A methionine in a loop, next to a cluster of phenylalanines on neighbouring strands, marked the binding site on the target, a cold shock domain-containing protein. The binder was an antibody Fv. None of these antibodies was made or assayed, so all structures and effects on binding are predictions.

Target sequence: MKGTVKFFNEMKGFGFIAAEDGKEYFVHQSDLEEGLRLSEDDTVVFDVEEGDRGPKATNVKKDDSAE

Starting Fv: VH: QVQLQESGPGLVKPSETLSLTCTVSGGSVSDSKYNWGWIRQPPGKGLEWIGSIDYSGRTQYNPSLKSRVTISVDTSKNQFSLKMNSMTAADTAVYYCAREPLREESGGDIELLNGFAYWGQGTLVTVSS VL: QSALTQPPSVSGAPGQRVAISCTGSSAFSSPWHFIHWYQQLPRTAPKLLIYGGNKRPSGVPDRFSGSQSGTSASLVITGLQPEDEADYFCQSIGYPSGDDVFGTGTKVTVL

The two are predicted to dock like this:
């Protein structure tokens, strides 16, 4: 799934991705590709998994196809 | 068990700089699972987050206080500290240090993220001439 | 900017039920913005009472319960006891900054 980072706070260890499906997905730093750092407006690709509080983004990577 | 203890002067003159230290025992300020925070409470009023610092020395401050606040960590003493410049009577408060998890402990309880389970006892700082 | 609003006070007789609301701006509307609750007894540090909207730390009696929906949360105390007379604060993270935000606080009085 593709989306755009709404924010990611490295000190707080989480952020949200605005996906192409119009939903927001929680992302924890442990679900980022190793060494990846996210910033607001980064374009990403990710998998959706069921978490305890609803669906979350996993296997998060930069979207090379966007630029 | 992690314990936190605030120390510093109880009286500060107007326009001077407040300097407080939090000593951590039973845990480490270098632990990458936690942030270390300062929170204050004016007498009879609510809690206000001042700022936090992580294991690497990165900081985040309350925007309303950011221009006057510096938080630092001293790993050799297992301490983190607060400096607040230009103190006024409005800054009279009990100052707390507290531990803030940035990710779940062993066992995966993500719902505790950014909650403050461990607090110091608090220290009253009075700003008066 | 971001704010968590609570009623200034609530009261009840021993054995009664009281509820404390915590209402955020739209910045707290995500289902992953958890509300935490703290009890503060007179002249003591705050104690974590509820985390993640509805979870109780070990040692917190089950007469304390929490719920969260959208920008709102509720702390409920059933079987109100004299020792429950305290100040109660909600707390969460502001969106998008990630700043820690405490609620305005509620004094619970036991009649």

Numbering runs sequentially along each chain and follows no antibody scheme. Binder residues are labelled heavy or light, and unlabelled residues belong to the target. Each trial was compared with the template, the best design up to that point.

At the start, heavy Asn35, Arg58 and Gln60 surrounded Met11, while heavy Glu100 and light Asp100 formed salt bridges with Lys12. The light chain covered Phe7, Phe14 and Phe16, and light Trp32 lay against Phe26, Arg53, Gly54 and Lys56.

## Trial 1

Heavy N114W with light P31W, W32Q and I93R greatly reduced predicted binding. Previously, heavy Asn114 had touched Lys12, light Pro31 had hydrogen-bonded through its backbone to Arg53, and light Trp32 and Ile93 had covered Phe26 and Phe14, respectively. The variant could not be placed reliably on the target, so its contacts were unknown. Putting polar side chains against those rings was one plausible cost.

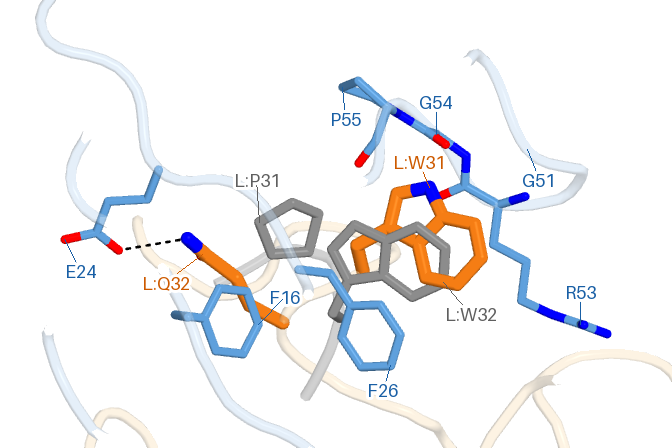
Light W32Q and P31W near Phe26, Arg53 and Gly54, with old side chains gray, new ones orange and target residues blue. The close-ups each come from a single predicted structure, whose polar contacts are dashed; some don't hold up in repeat predictions, and the text doesn't count them.

## Trial 2

Heavy A117D with light F34Y and G98L improved predicted binding. Light Gly98 had only grazed Asn9 and Lys12, whereas leucine packed against both, reached Phe7 and Phe14, and made a backbone hydrogen bond to Lys12. It probably filled a vacant, partly hydrophobic space. Light Tyr34 kept the contact with Arg53 and added a hydrogen bond to Asp52, while heavy position 117 had no lasting contact in either form. All three substitutions entered the template.

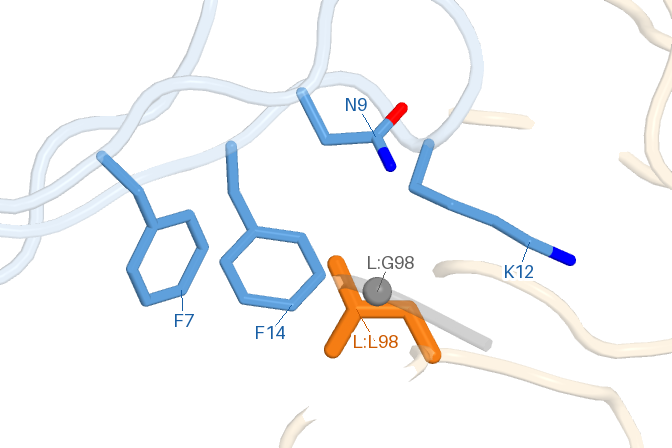
Light G98L beside Phe7, Asn9, Lys12 and Phe14.

## Trial 3

Heavy E111S and L113F with light W32N and G53S were expected to hurt binding severely. Light Trp32 had spanned Phe16, Phe26, Gly51, Arg53, Gly54 and Lys56, but the small, polar asparagine retained only Phe26 and Arg53. Heavy Phe113 lost the leucine's contact with His28, and backbone hydrogen bonds to Arg53 disappeared. These losses apparently outweighed any relief from removing the charge of heavy Glu111 near Asp52.

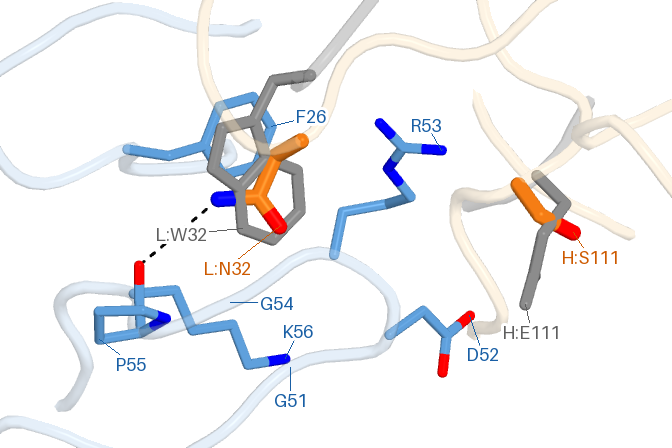
Light W32N and heavy E111S near Phe26, Asp52, Arg53 and Lys56.

## Trial 4

With light W32E, Y34D and L98V, predicted binding fell sharply. Light Glu32 left the loop around Arg53 and lay against Phe14 and Phe16, unfavorable neighbours for a carboxylate. Light Asp34 exchanged the tyrosine's packing and its hydrogen bond to Asp52 for a salt bridge with Arg53. The shorter light Val98 lost Asn9 and the backbone bond to Lys12.

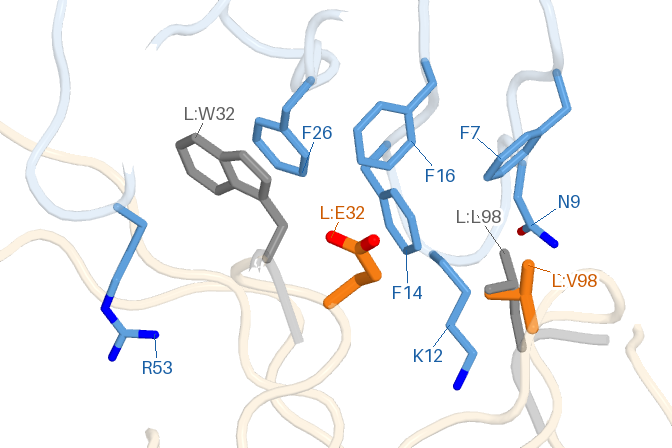
Light W32E and L98V among Phe7, Lys12, Phe14, Phe16 and Phe26.

## Trial 5

Heavy P101L, R103Y and L112V with light H33L were expected to help binding. Heavy Val112 settled on Phe14 and Phe26, where the leucine had made no consistent contact. Light Leu33 packed against Phe14, in place of the histidine's backbone bond to Arg53. Heavy Tyr103 touched His28 less than arginine had, and heavy Leu101 stayed clear of the target.

Heavy Ile110 and Leu113 left Phe26 and Phe14, respectively, and heavy Asp109 gained a salt bridge with Lys56. The benefit may therefore have come from a rearranged CDR-H3 and a better fit to the rings. All four substitutions were carried forward.

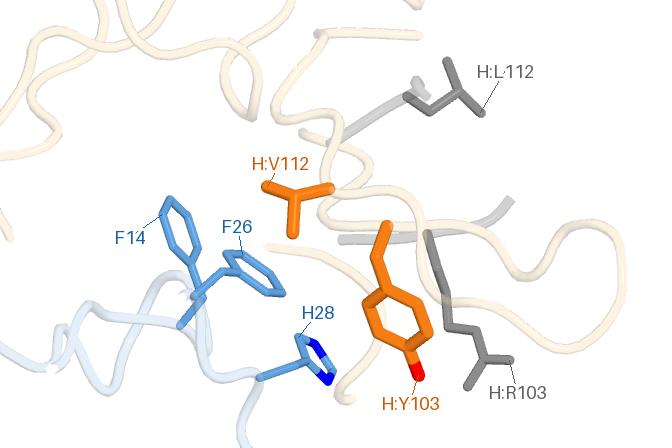
Heavy L112V and R103Y near Phe14, Phe26 and His28, with the old binder laid onto the new pose.

## Trial 6

Heavy E100D with light P31Y and Y95H reduced predicted binding. Light Tyr95 had hydrogen-bonded to Lys6 and Glu24 while packing on Lys6, Phe7 and Phe16. Histidine, shorter and lacking the hydroxyl, merely brushed Phe7, which made it the likeliest cause. Heavy Asp100 preserved the salt bridge with Lys12, and light Tyr31 added packing on Arg53 and Gly54, although light Trp32 lost Lys56.

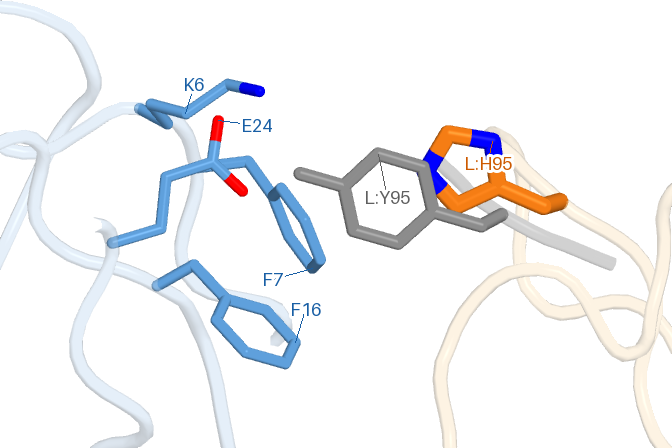
Light Y95H beside Lys6, Phe7, Phe16 and Glu24.

## Trial 7

Predicted binding was reduced by heavy Q60E with light W32Y, P96G and L98V. Light Tyr32 hydrogen-bonded to the backbone of Gly54 and Pro55, but its smaller ring no longer covered Phe16 or Lys56. Light Gly96 gave up most of the proline's contact with Phe7. Light Val98 kept the leucine's partners, and heavy Glu60 added a hydrogen bond to Asn9. The new polar bonds seemingly did not repay the lost packing.

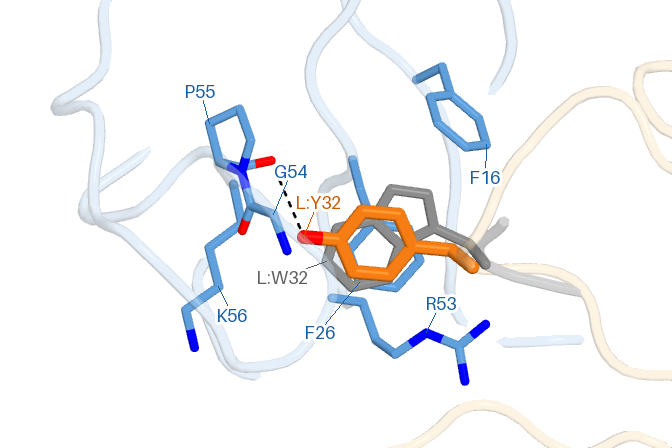
Light W32Y near Phe16, Phe26, Gly54, Pro55 and Lys56.

## Trial 8

Heavy D109N and V112L with light Y34D left predicted binding essentially unchanged. Heavy Asn109 replaced the salt bridge to Lys56 with a hydrogen bond and removed a like charge near Asp52. Heavy Leu112 covered Phe14 and Phe26 as valine had. Light Asp34 traded packing and a hydrogen bond with Arg53 for a salt bridge, and heavy Glu111 also paired with that arginine. The exchanges may have balanced out, and the template was retained.

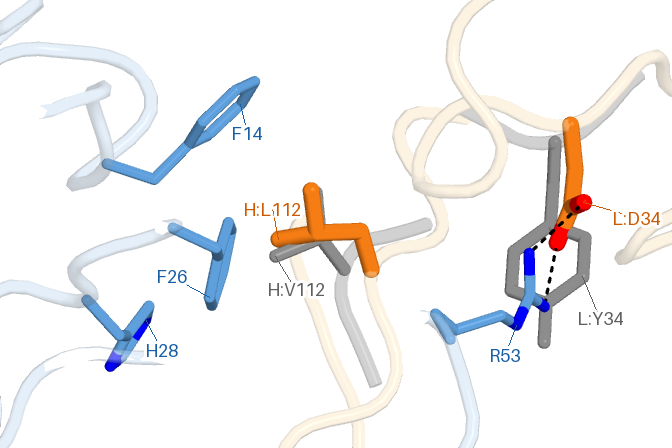
Heavy V112L and light Y34D near Phe14, Phe26 and Arg53.

## Trial 9

Heavy D54E with light W32L and P96V caused a large drop in predicted binding. Light Leu32 still reached Phe16, Phe26 and Arg53 but lost Gly54 and Lys56, suggesting that hydrophobicity could not replace the broad indole ring. Heavy Glu54 largely withdrew from Met11, on which aspartate had packed. Light Val96 stayed on Phe7, but the adjacent light Tyr95 lost its hydrogen bond to Lys6.

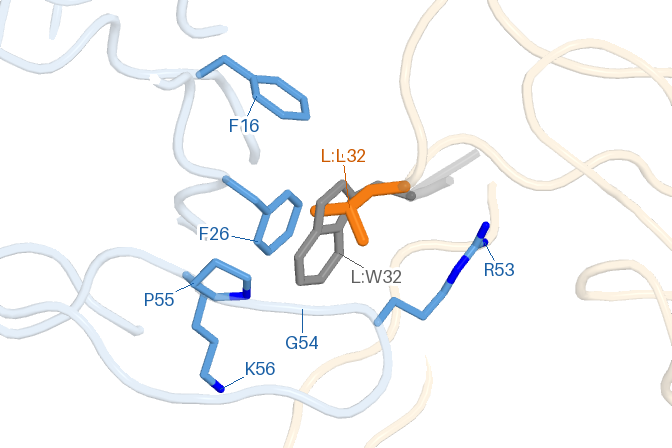
Light W32L beside Phe16, Phe26, Arg53, Gly54 and Lys56.

## Trial 10

Heavy I53T and G115Y with light S30N improved predicted binding. Light Asn30 packed against Phe16, which the shorter serine had scarcely reached. Heavy position 53 remained at the fringe of Met11, and heavy position 115 had no stable contact before or after. The added packing offered one explanation, although indirect effects on loop shape could not be excluded. The template took up all three substitutions.

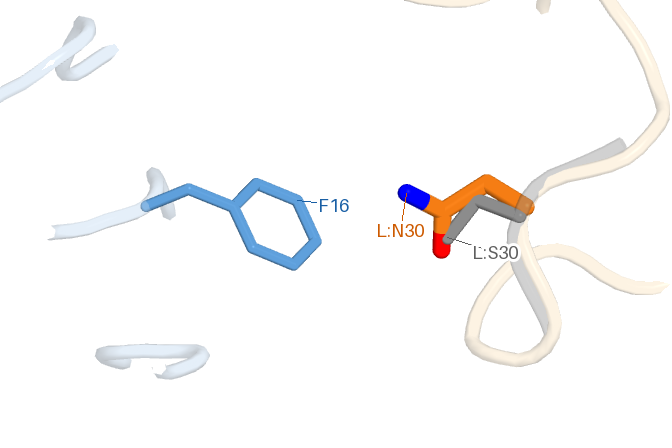
Light S30N beside Phe16.

## Trial 11

Heavy R58G with light Y34D, P96V and L98D was expected to hurt binding considerably. Glycine removed the salt bridge from heavy Arg58 to Glu10 and most of its packing on Met11. Light Asp98 kept Asn9 but lost Phe7, Lys12 and Phe14, consistent with a charge being ill-suited to that space. Light Val96 also left Phe7. Salt bridges from light Asp34 and heavy Glu111 to Arg53 did not make up the difference.

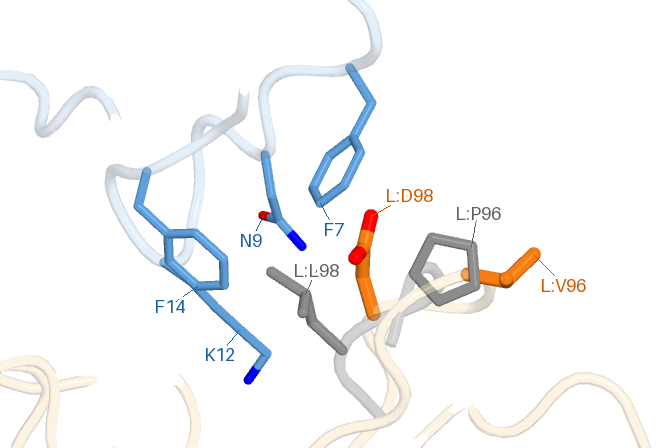
Light L98D and P96V near Phe7, Asn9, Lys12 and Phe14.

## Trial 12

Heavy Y103R and V112L with light N30S, all returns to starting residues, reduced predicted binding. Light Ser30 again fell short of packing on Phe16. Heavy Arg103 still lay on His28 and heavy Leu112 on Phe14 and Phe26, but heavy Asn35 and Gln60 lost their packing on Met11. Since V112L had been tolerated in trial 8, the other reversions were the stronger suspects.

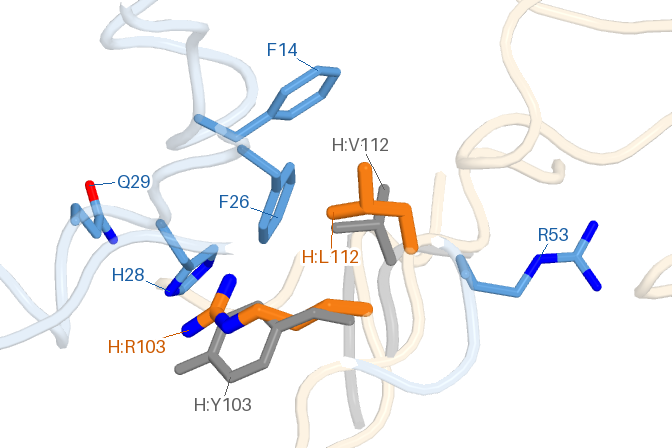
Heavy V112L and Y103R near Phe14, Phe26 and His28.

## Trial 13

After heavy N35H, T59I and L102F, predicted binding was much reduced. Heavy His35 kept the asparagine's hydrogen bond to the Met11 backbone, and both it and heavy Phe102 added packing on Lys12. Heavy position 59 remained marginal. Heavy Arg58, however, exchanged its salt bridge and packing with Glu10 for a bond to that residue's backbone. The larger rings may have shifted the fit around this loop, though the contacts only partly explained so large a loss.

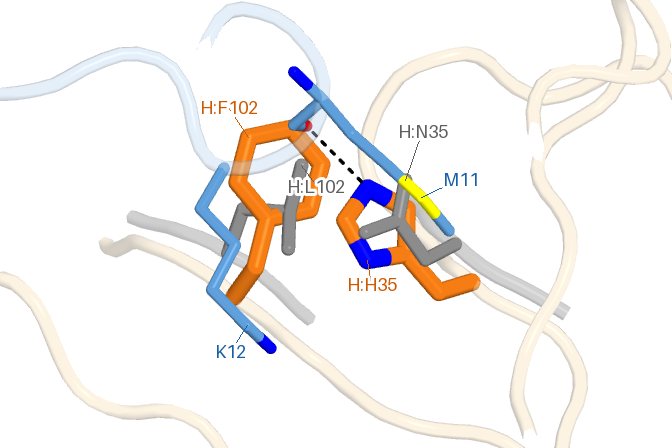
Heavy N35H and L102F beside Met11 and Lys12.

## Trial 14

Heavy E100K and V112S with light L98M strongly reduced predicted binding. Heavy Lys100 put a positive charge beside Lys12, where glutamate had formed a salt bridge, and probably repelled it. The polar heavy Ser112 kept Phe26 but lost Phe14. Light Met98 lost Asn9, retained the leucine's other partners and made a backbone bond to Lys12. Nearby, light Ile93 left Phe14 and light Pro96 left Phe7.

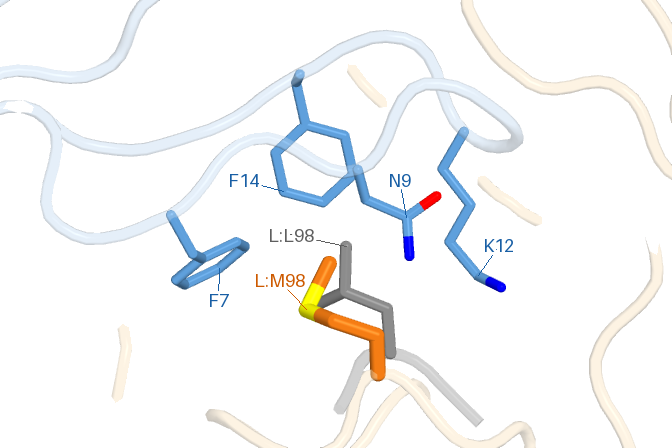
Light L98M among Phe7, Asn9, Lys12 and Phe14.

## Trial 15

Heavy L102F with light P31N and Y34M was expected to hurt binding substantially. Heavy Phe102 and light Asn31 packed on Lys12 and Arg53, respectively, which their predecessors had only skimmed, and light Met34 stayed on Arg53. However, heavy Arg58 and Gln60 lost their packing on Met11. As in trial 13, L102F coincided with a weaker hold on this loop, hinting at crowding, but it was not tested alone.

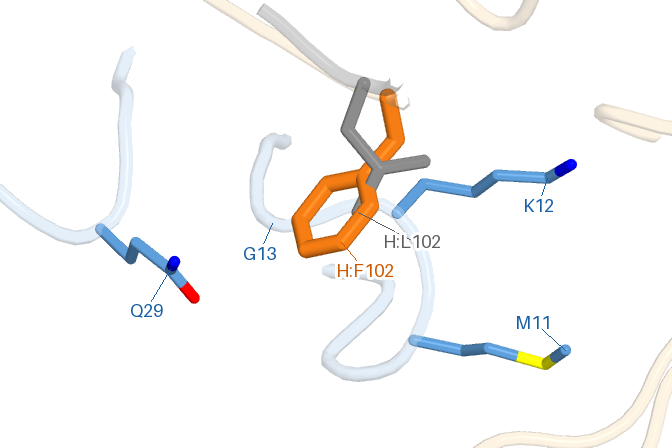
Heavy L102F near Met11, Lys12 and Gly13.

## Trial 16

Heavy Q60E, D109N and V112A produced a steep decline in predicted binding. Heavy Glu60 stayed on Met11 and gained a hydrogen bond to Asn9. Heavy Asn109 again replaced the Lys56 salt bridge with a hydrogen bond, and heavy Glu111 approached the like-charged Asp52. Heavy Ala112 still touched Phe14 and Phe26, though a methyl group presumably covered them less well than valine. These modest changes did not fully account for the result.

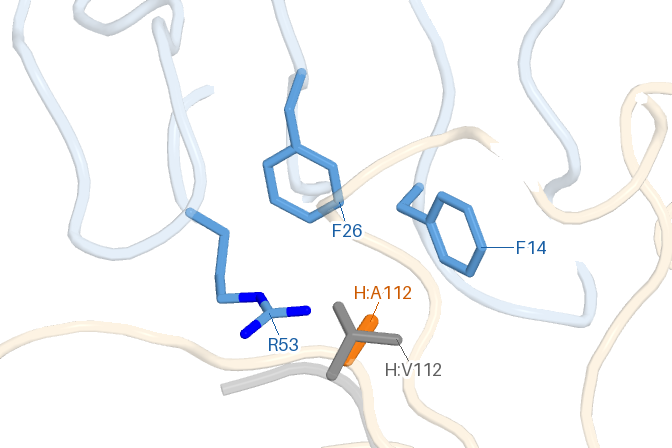
Heavy V112A beside Phe14 and Phe26.

## The final design and the target's preferences

The best design was the template from trial 10. It combined heavy I53T, P101L, R103Y, L112V, G115Y and A117D with light S30N, H33L, F34Y and G98L. Its predicted binding was greatly improved over the start, and its interface was modelled with confidence.

Final Fv: VH: QVQLQESGPGLVKPSETLSLTCTVSGGSVSDSKYNWGWIRQPPGKGLEWIGSTDYSGRTQYNPSLKSRVTISVDTSKNQFSLKMNSMTAADTAVYYCARELLYEESGGDIEVLNYFDYWGQGTLVTVSS VL: QSALTQPPSVSGAPGQRVAISCTGSSAFSNPWLYIHWYQQLPRTAPKLLIYGGNKRPSGVPDRFSGSQSGTSASLVITGLQPEDEADYFCQSIGYPSLDDVFGTGTKVTVL

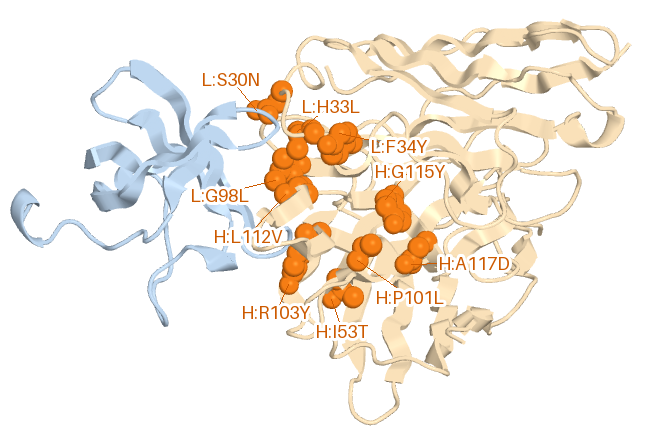
The final complex, with the target pale blue, the binder pale orange and side chains that differ from the start as orange spheres.

Because substitutions always came in groups, preferences at single positions remained inferences. The predictions chiefly favored covering Phe7, Phe14, Phe16 and Phe26. Light position 32 suited tryptophan, which bridged from Phe16 and Phe26 to the Arg53 loop, and every variant that replaced it fared worse. Aliphatic side chains were favored around Phe14: leucine at light positions 33 and 98, isoleucine at light 93, and valine or possibly leucine at heavy 112. Light Tyr95 combined ring packing with hydrogen bonds to Lys6 and Glu24, while light Pro96 and Asn30 completed the cover of Phe7 and Phe16.

On the neighbouring loop, the predictions favored acidic partners for Lys12 at heavy 100 and light 100, heavy Arg58 against Glu10, and packing around Met11 from heavy Asn35, Asp54, Arg58 and Gln60. They argued against shrinking or charging the side chains that covered the phenylalanines, placing a positive charge beside Lys12, or putting a bulky ring at heavy 102. Extra salt bridges to Arg53 were not expected to compensate for lost hydrophobic packing.